# Mutating a helical minibinder against a Streptomyces transposase

The surface this binder covers is a long, largely hydrophobic strip formed by helices of a Streptomyces transposase, with charged and polar side chains along its edges. The binder, 70 residues long, lays two helices against it.

Target sequence: MSTDDRPFFDDPDAALRAIAQNPAAYAHYLADFHRVVLDMAAKLEVLQRETRVHCRGTRVEGDRMGQAFLRSFPVEKSLNDVLKHLRGVTSGLEKSAHKRHAHDEKVKEVQKQRMEKVQLKERRNSPQIQAAPENLEQRGAPSPDMGYGGPTSIYNLDRRESA

Starting binder: SRLLELFEDFLEFFGRRFEDFADFLEDFRRNNDDDDDDDDLRDIRNDFRRAYKALKSVFDDFRKLDRRSS

This is the structural model for those sequences.
Amino acid sequence: MSTDDRPFFDDPDAALRAIAQNPAAYAHYLADFHRVVLDMAAKLEVLQRETRVHCRGTRVEGDRMGQAFLRSFPVEKSLNDVLKHLRGVTSGLEKSAHKRHAHDEKVKEVQKQRMEKVQLKERRNSPQIQAAPENLEQRGAPSPDMGYGGPTSIYNLDRRESA
Amino acid sequence: SRLLELFEDFLEFFGRRFEDFADFLEDFRRNNDDDDDDDDLRDIRNDFRRAYKALKSVFDDFRKLDRRSS
């Protein structure tokens, strides 16, 4: 490395910031970290097996039946707890990536709706709104002629004798 | 012993990955100050921290057991 400068990362905080602000980069970072955690869990499973073999095979003079197991069980249980927490990490990463994707899609939809609202506002401020065809249905049913007339009886009479 | 060396190597590896993730979360919080959606990421960090602490505790217990057998 150089003698005057310490070339670690060119700006690791800026790189992480760019990842957090970019949805595709964010998803890639979480996926890469998810893969690393899965690899850690696989290695820990190997370590758990090796630890079990070692601890259960450690004899102490005067041991009664099962004493080696009783000494090793808390260690084995604690390693299971570590694996449990790592699976919590992988599950949480999957959920976080899904939630970030859903958030980003919602932001796009809101932006789209606001652009459409602006366009509709521009259209209303133009003269062609006055050219909109009239709504005959607003003739307003003043007396929805059919609504009051008892639908069943009128149906039968009208169809047969509309004379 | 070989097993103790594997434990130390894994604990160091785990610790670096935890610090990398914790740095990411802190930088993310600084650049997105209005985002409370970080609760899930904070939960992930806490699970990771608990896993690291549990692993460190296992290493300490295993080192004690290994010393007594030698």

All structures and outcomes here are computed predictions, untested by experiment. Each mutant is compared with the template, the best design so far, and mutations are always in the binder.

## Phenylalanine 7 to methionine

Methionine at 7 is likely a setback for binding. In the template, Phe7 of the first helix rests against the target's Leu47 and Leu79. The mutant cannot be placed reliably, which suggests that these leucines need the broad, rigid ring.

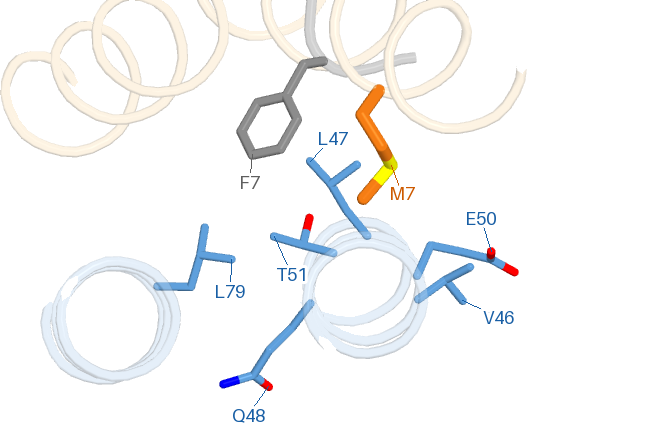
Phenylalanine 7 to methionine, overlaid on the template's pose near target Leu47 and Leu79, with the old side chain gray, the new one orange and target residues blue. Here and below, any dashes link polar atoms that lie close in one sampled model; some don't hold up in repeat predictions, and the text doesn't count them.

## Phenylalanine 10 to methionine

My guess is that methionine at 10 greatly strengthens binding. Phe10, a turn further along, touches the target's Met40, Lys43, Leu44 and Leu47. Met10 keeps all but Met40, and the binder's Leu65 reaches target Arg71. A flexible chain may fit here more comfortably than a ring. This mutant becomes the template.

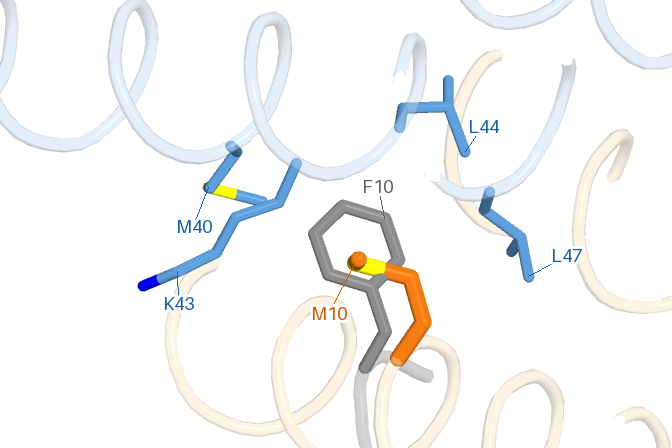
Phenylalanine 10 to methionine, beside target Met40, Lys43, Leu44 and Leu47.

## Arginine 17 to tyrosine

Tyrosine at 17 leaves an about equally good binder, by prediction. Like Arg17, it lies against the target's Val36 and Met40, and it adds Phe33. The binder's Phe62 and Leu65 lose target Cys55 and Arg71 respectively, perhaps offsetting that gain.

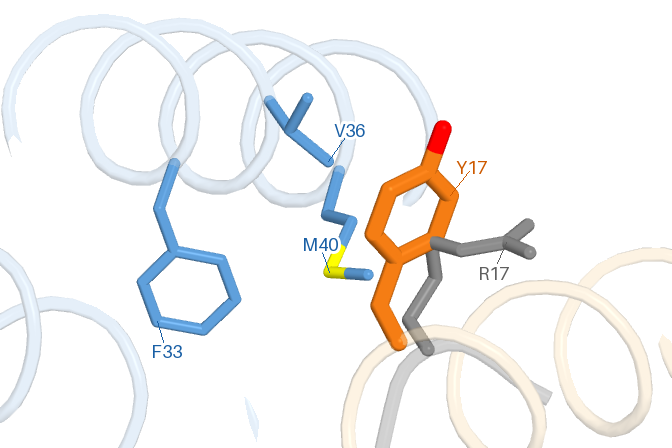
Arginine 17 to tyrosine, beside target Phe33, Val36 and Met40.

## Phenylalanine 13 to leucine, valine 58 to methionine

Predicted affinity for this pair: severely compromised. Phe13 covers the target's Met40, while Val58, in the second helix, meets target Ser78 and Leu79. No dependable complex emerges, and either mutation could be responsible.

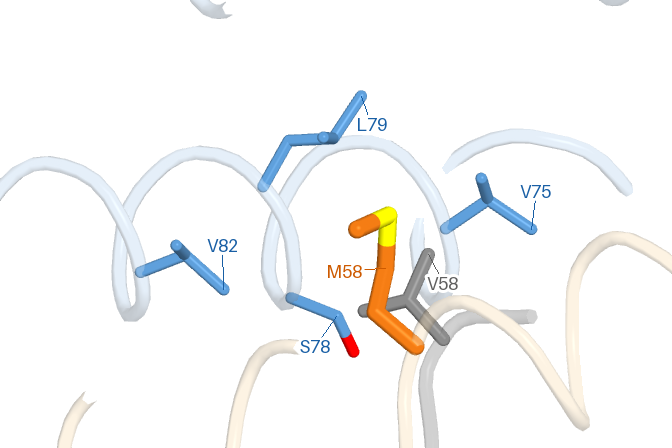
Valine 58 to methionine, near target Ser78 and Leu79.

## Methionine 10 to aspartate, phenylalanine 62 to tyrosine

Together these are likely a major setback, with no trustworthy binding pose. Asp10 would put a charge against the target's Leu44 and Leu47, a plausible cost. Tyr62, however, also adds a hydroxyl where Phe62 meets target Thr51, His54 and Cys55, so the blame is uncertain.

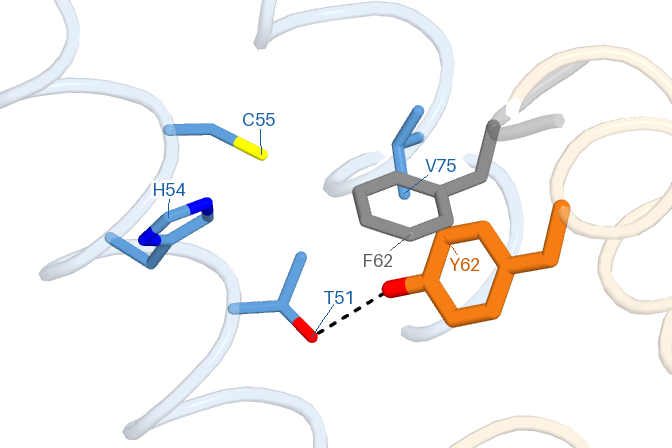
Phenylalanine 62 to tyrosine, near target Thr51, His54 and Cys55.

## Phenylalanine 14 to methionine, arginine 17 to histidine

I expect this pair to strengthen binding. Met14 keeps the target's Met40 but gives up Leu86, and His17 retains the arginine's contacts with target Val36 and Met40. The binder's Met10 trades target Lys43 for Met40, its Phe24 gains Leu30, and its Leu65 loses Arg71. Smaller side chains may let the first helix settle better, though neither mutation can be credited alone. Both enter the template.

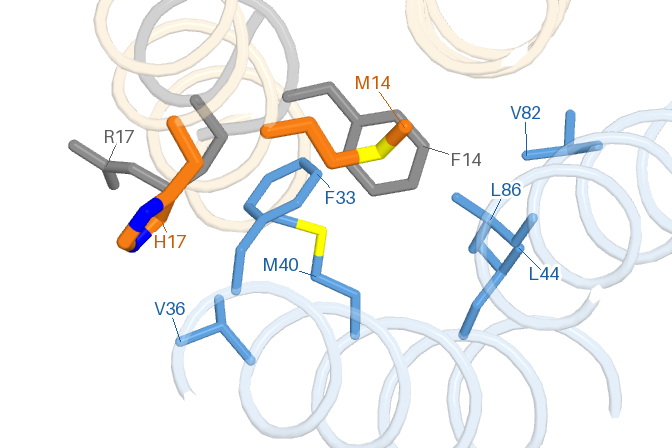
Phenylalanine 14 to methionine and arginine 17 to histidine, near target Val36, Met40 and Leu86.

## Asparagine 31 to histidine, leucine 55 to proline

These mutations leave a far weaker binder in the model, without a reliable pose. Asn31 only grazes the target's Gln21, whereas Leu55 nestles against target Leu44 and Val82. Proline is the likelier culprit, since it removes that leucine and tends to break helices.

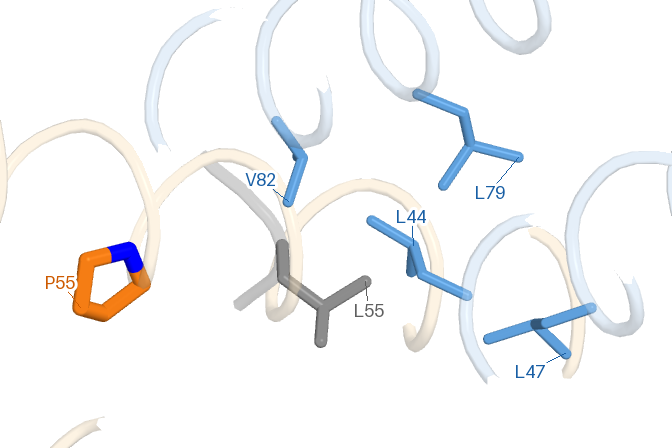
Leucine 55 to proline, overlaid on the template's pose near target Leu44 and Val82.

## Phenylalanine 13 to valine, isoleucine 44 to aspartate

Computed affinity for this mutant: sharply reduced. Phe13 covers the target's Val36 and Met40, but Val13 hardly reaches Met40. Asp44 keeps the isoleucine's contacts with target Gly92 and Leu93, loses Val89 and hydrogen-bonds to Ser96. That bond probably cannot repay the hydrophobic cover lost at the two sites.

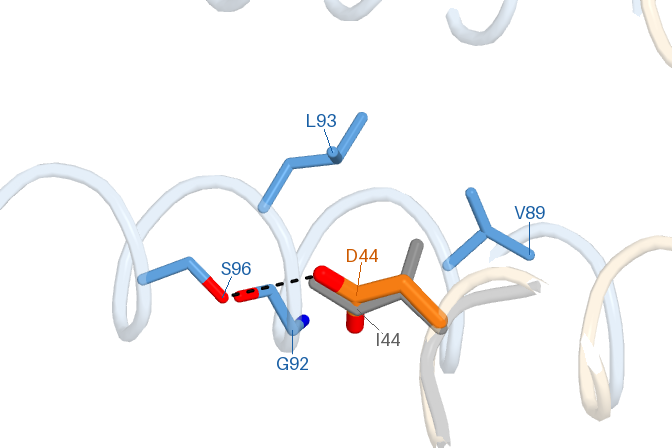
Isoleucine 44 to aspartate, near target Val89, Gly92, Leu93 and Ser96.

## Leucine 6 to glutamine, arginine 42 to glutamine

The two glutamines are likely a wash for binding. Gln6 touches the target's Leu47 just as Leu6 does, and neither residue at 42 makes lasting contact. Both positions seem to tolerate a neutral polar side chain.

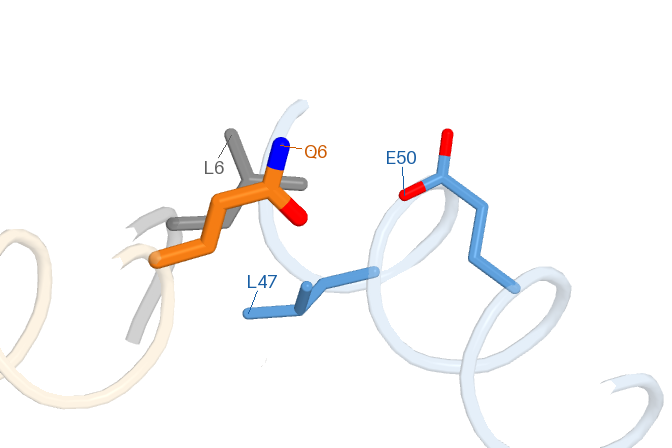
Leucine 6 to glutamine, beside target Leu47 and Glu50.

## Phenylalanine 13 to tryptophan, aspartate 27 to tryptophan

My guess is that these tryptophans leave binding about unchanged. Trp13 keeps the target's Val36 and Met40 and adds Asp39 and Lys43. Trp27 meets target Ile19 and Ala20, where Asp27 merely brushes Asp13 and Leu16. There is room for larger rings, but no evident reward.

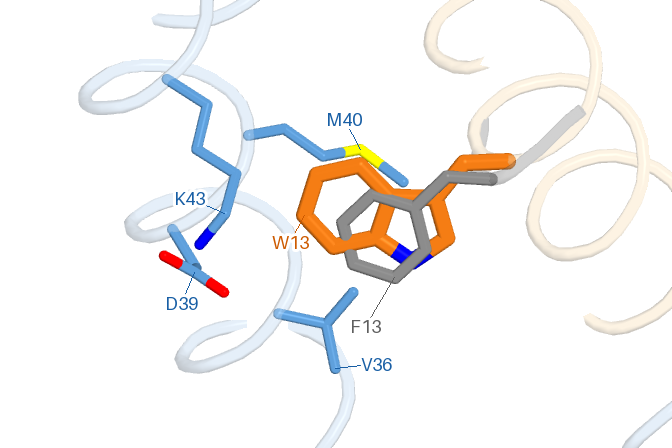
Phenylalanine 13 to tryptophan, beside target Val36, Asp39, Met40 and Lys43.

## Aspartate 61 to arginine, phenylalanine 62 to leucine

This pair makes a stronger binder, according to the prediction. Asp61 has no lasting partner, while Arg61 lies along the target's Pro74 and Val75, presumably using its long hydrocarbon stem. Leu62 exchanges the phenylalanine's contacts with target His54 and Cys55 for Thr51 and Val75. The binder's Met14 also reaches target Leu86, and its Ala54 reaches Val82. Shared cover of Val75 may explain the gain, and both mutations join the template.

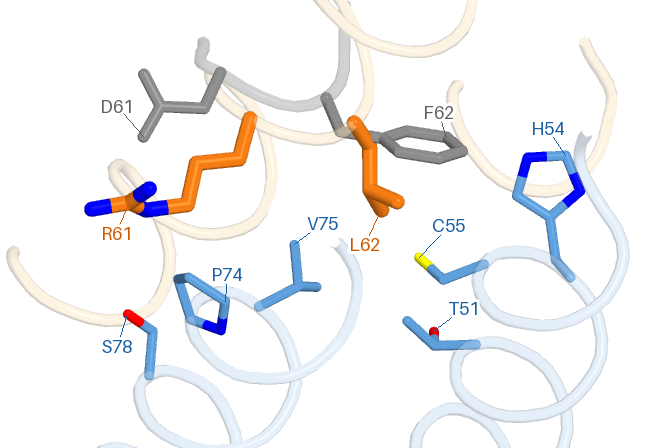
Aspartate 61 to arginine and phenylalanine 62 to leucine, near target Thr51, His54, Pro74 and Val75.

## Asparagine 32 to phenylalanine, alanine 54 to tyrosine

Expected affinity with these aromatics: essentially unaltered. Phe32, in the binder's loop, leans on the target's Tyr26, which Asn32 only skims. Tyr54 trades the alanine's contact with target Val82 for Asp81 and His85. Such peripheral contacts may be worth little.

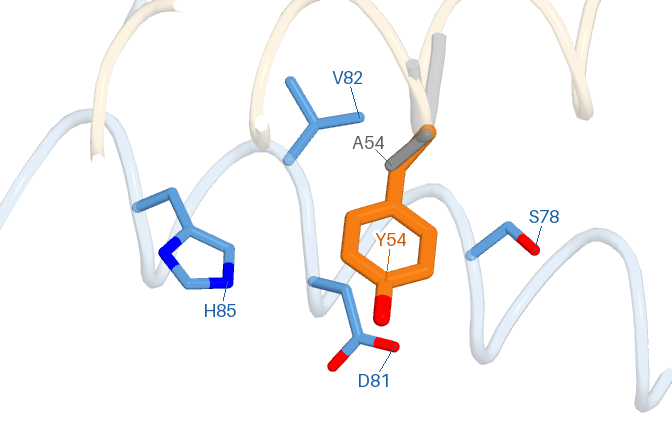
Alanine 54 to tyrosine, near target Asp81, Val82 and His85.

## Methionine 14 to valine, alanine 51 to glutamine

This combination is likely a severe setback for binding, and it yields no credible pose. Met14 spans the target's Met40 and Leu86, and Ala51 also sits against Leu86. Valine may be too short, glutamine too large and polar, or both.

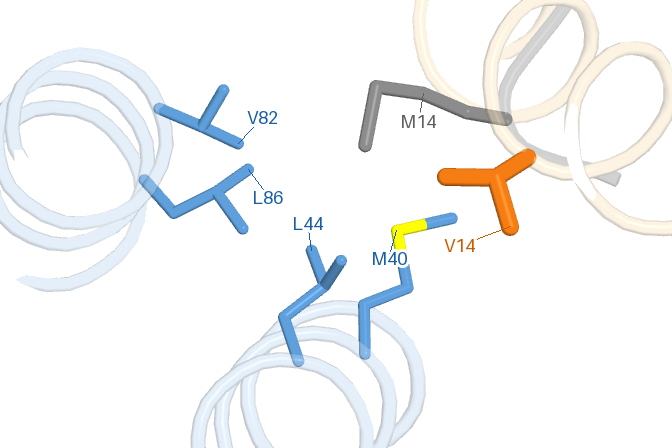
Methionine 14 to valine, overlaid on the template's pose near target Met40 and Leu86.

## Phenylalanine 28 to tryptophan, valine 58 to tryptophan

I expect these tryptophans to weaken binding. Trp28 adds the target's Ala20 to Tyr26, and Trp58 adds Val75 to Ser78 and Leu79. Yet the binder shifts: its Met10 loses target Leu44, its Ala54 loses Val82, and its Phe21 loses a backbone hydrogen bond to Tyr29. The added bulk may displace the helices.

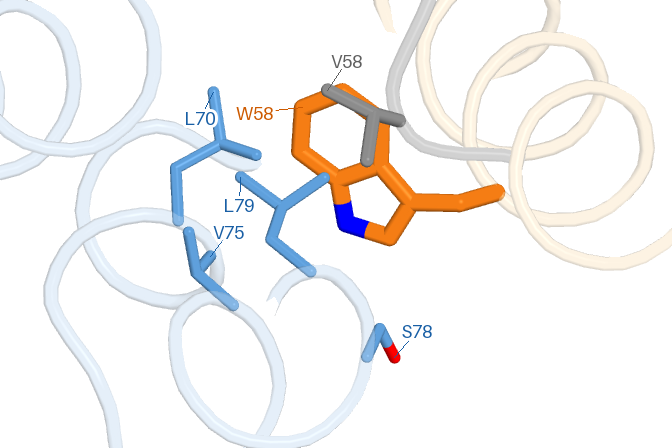
Valine 58 to tryptophan, near target Val75, Ser78 and Leu79.

## Aspartate 27 to valine, alanine 54 to tyrosine

These mutations leave a comparable binder in the model. Asp27 here just grazes the target's Tyr26, whereas Val27 meets Asp13, Leu16 and Arg17. Tyr54 again leaves target Val82, this time for Ser78, Asp81 and His85. The binder's Phe21 loses its hydrogen bond, so gains and losses may cancel.

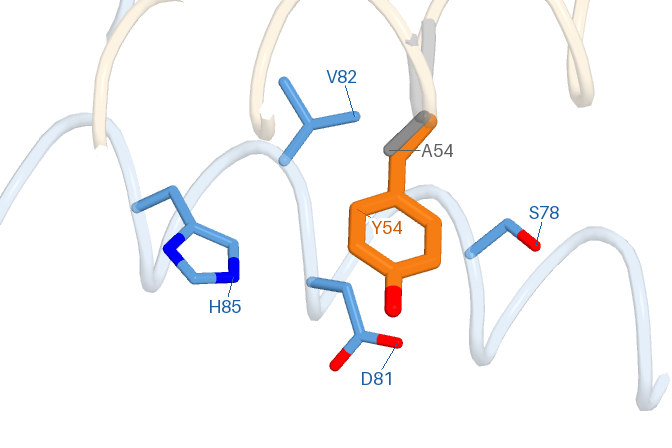
Alanine 54 to tyrosine, beside target Ser78, Asp81, Val82 and His85.

## Aspartate 27 to valine, phenylalanine 48 to leucine

Predicted affinity for this pair: about the same. Val27 again meets the target's Asp13, Leu16 and Arg17. Leu48 holds target Phe33 and Val89 but lacks the phenylalanine's reach to Met40 and Leu86. A smaller hydrophobe appears adequate, at least alongside Val27.

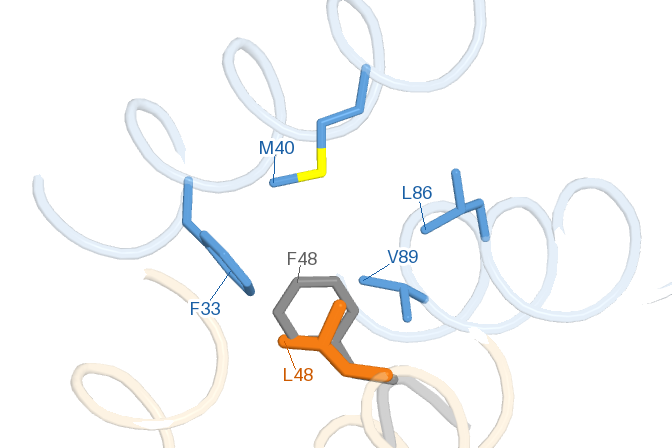
Phenylalanine 48 to leucine, near target Phe33, Met40, Leu86 and Val89.

## Phenylalanine 7 to leucine, valine 58 to tryptophan

Together these are likely a large setback for binding. Leu7 keeps the target's Leu47 but loses Leu79. Trp58 also lets go of Leu79, touching target Val75 and Ser78, and the binder's Arg61 loses Pro74. Uncovering Leu79 is a plausible cause, consistent with the earlier cost of replacing Phe7 alone.

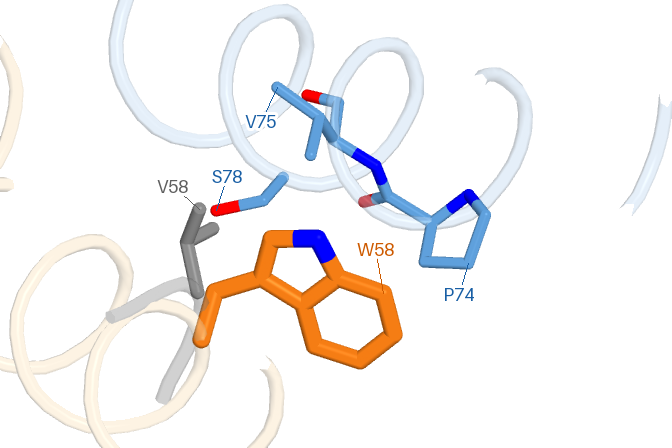
Phenylalanine 7 to leucine with valine 58 to tryptophan, showing position 58 near target Pro74, Val75 and Ser78, with the template overlaid on the new pose.

## What the target wants from a binder

The best design carries phenylalanine 10 to methionine, phenylalanine 14 to methionine, arginine 17 to histidine, aspartate 61 to arginine and phenylalanine 62 to leucine. It is predicted to bind far better than the starting binder.

Final binder: SRLLELFEDMLEFMGRHFEDFADFLEDFRRNNDDDDDDDDLRDIRNDFRRAYKALKSVFDRLRKLDRRSS

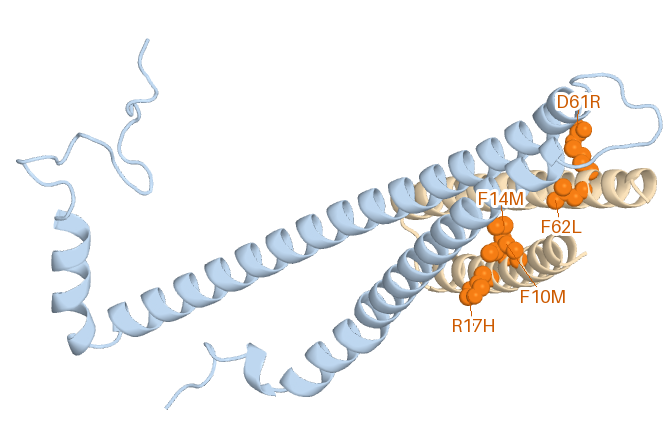
The final complex, with the target pale blue, the binder pale orange and the mutated side chains as orange spheres.

On the binder's first helix, the predictions favor phenylalanine at 7 against target Leu47 and Leu79, an aromatic ring at 13 over Val36 and Met40, and flexible methionine at 10 beside Leu44. Methionine at 14, paired with histidine at 17, suits the patch around target Met40.

On the second helix, they favor keeping hydrophobic Ile44, Phe48 (or leucine) and Leu55 along the target's Val82 to Leu93 stretch, with compact Ala51 and Val58. Arg61 and Leu62 together cover target Val75. Binder positions 6, 27, 32, 42 and 54 accept changes without clear benefit.

The mutants predicted to bind worse, mostly double ones, caution against aspartate at 10 or 44, proline within a helix, smaller side chains at 7 or 13, valine at 14 and extra bulk at 51 or 58. Close hydrophobic fit appears to matter more than added contacts at the edges.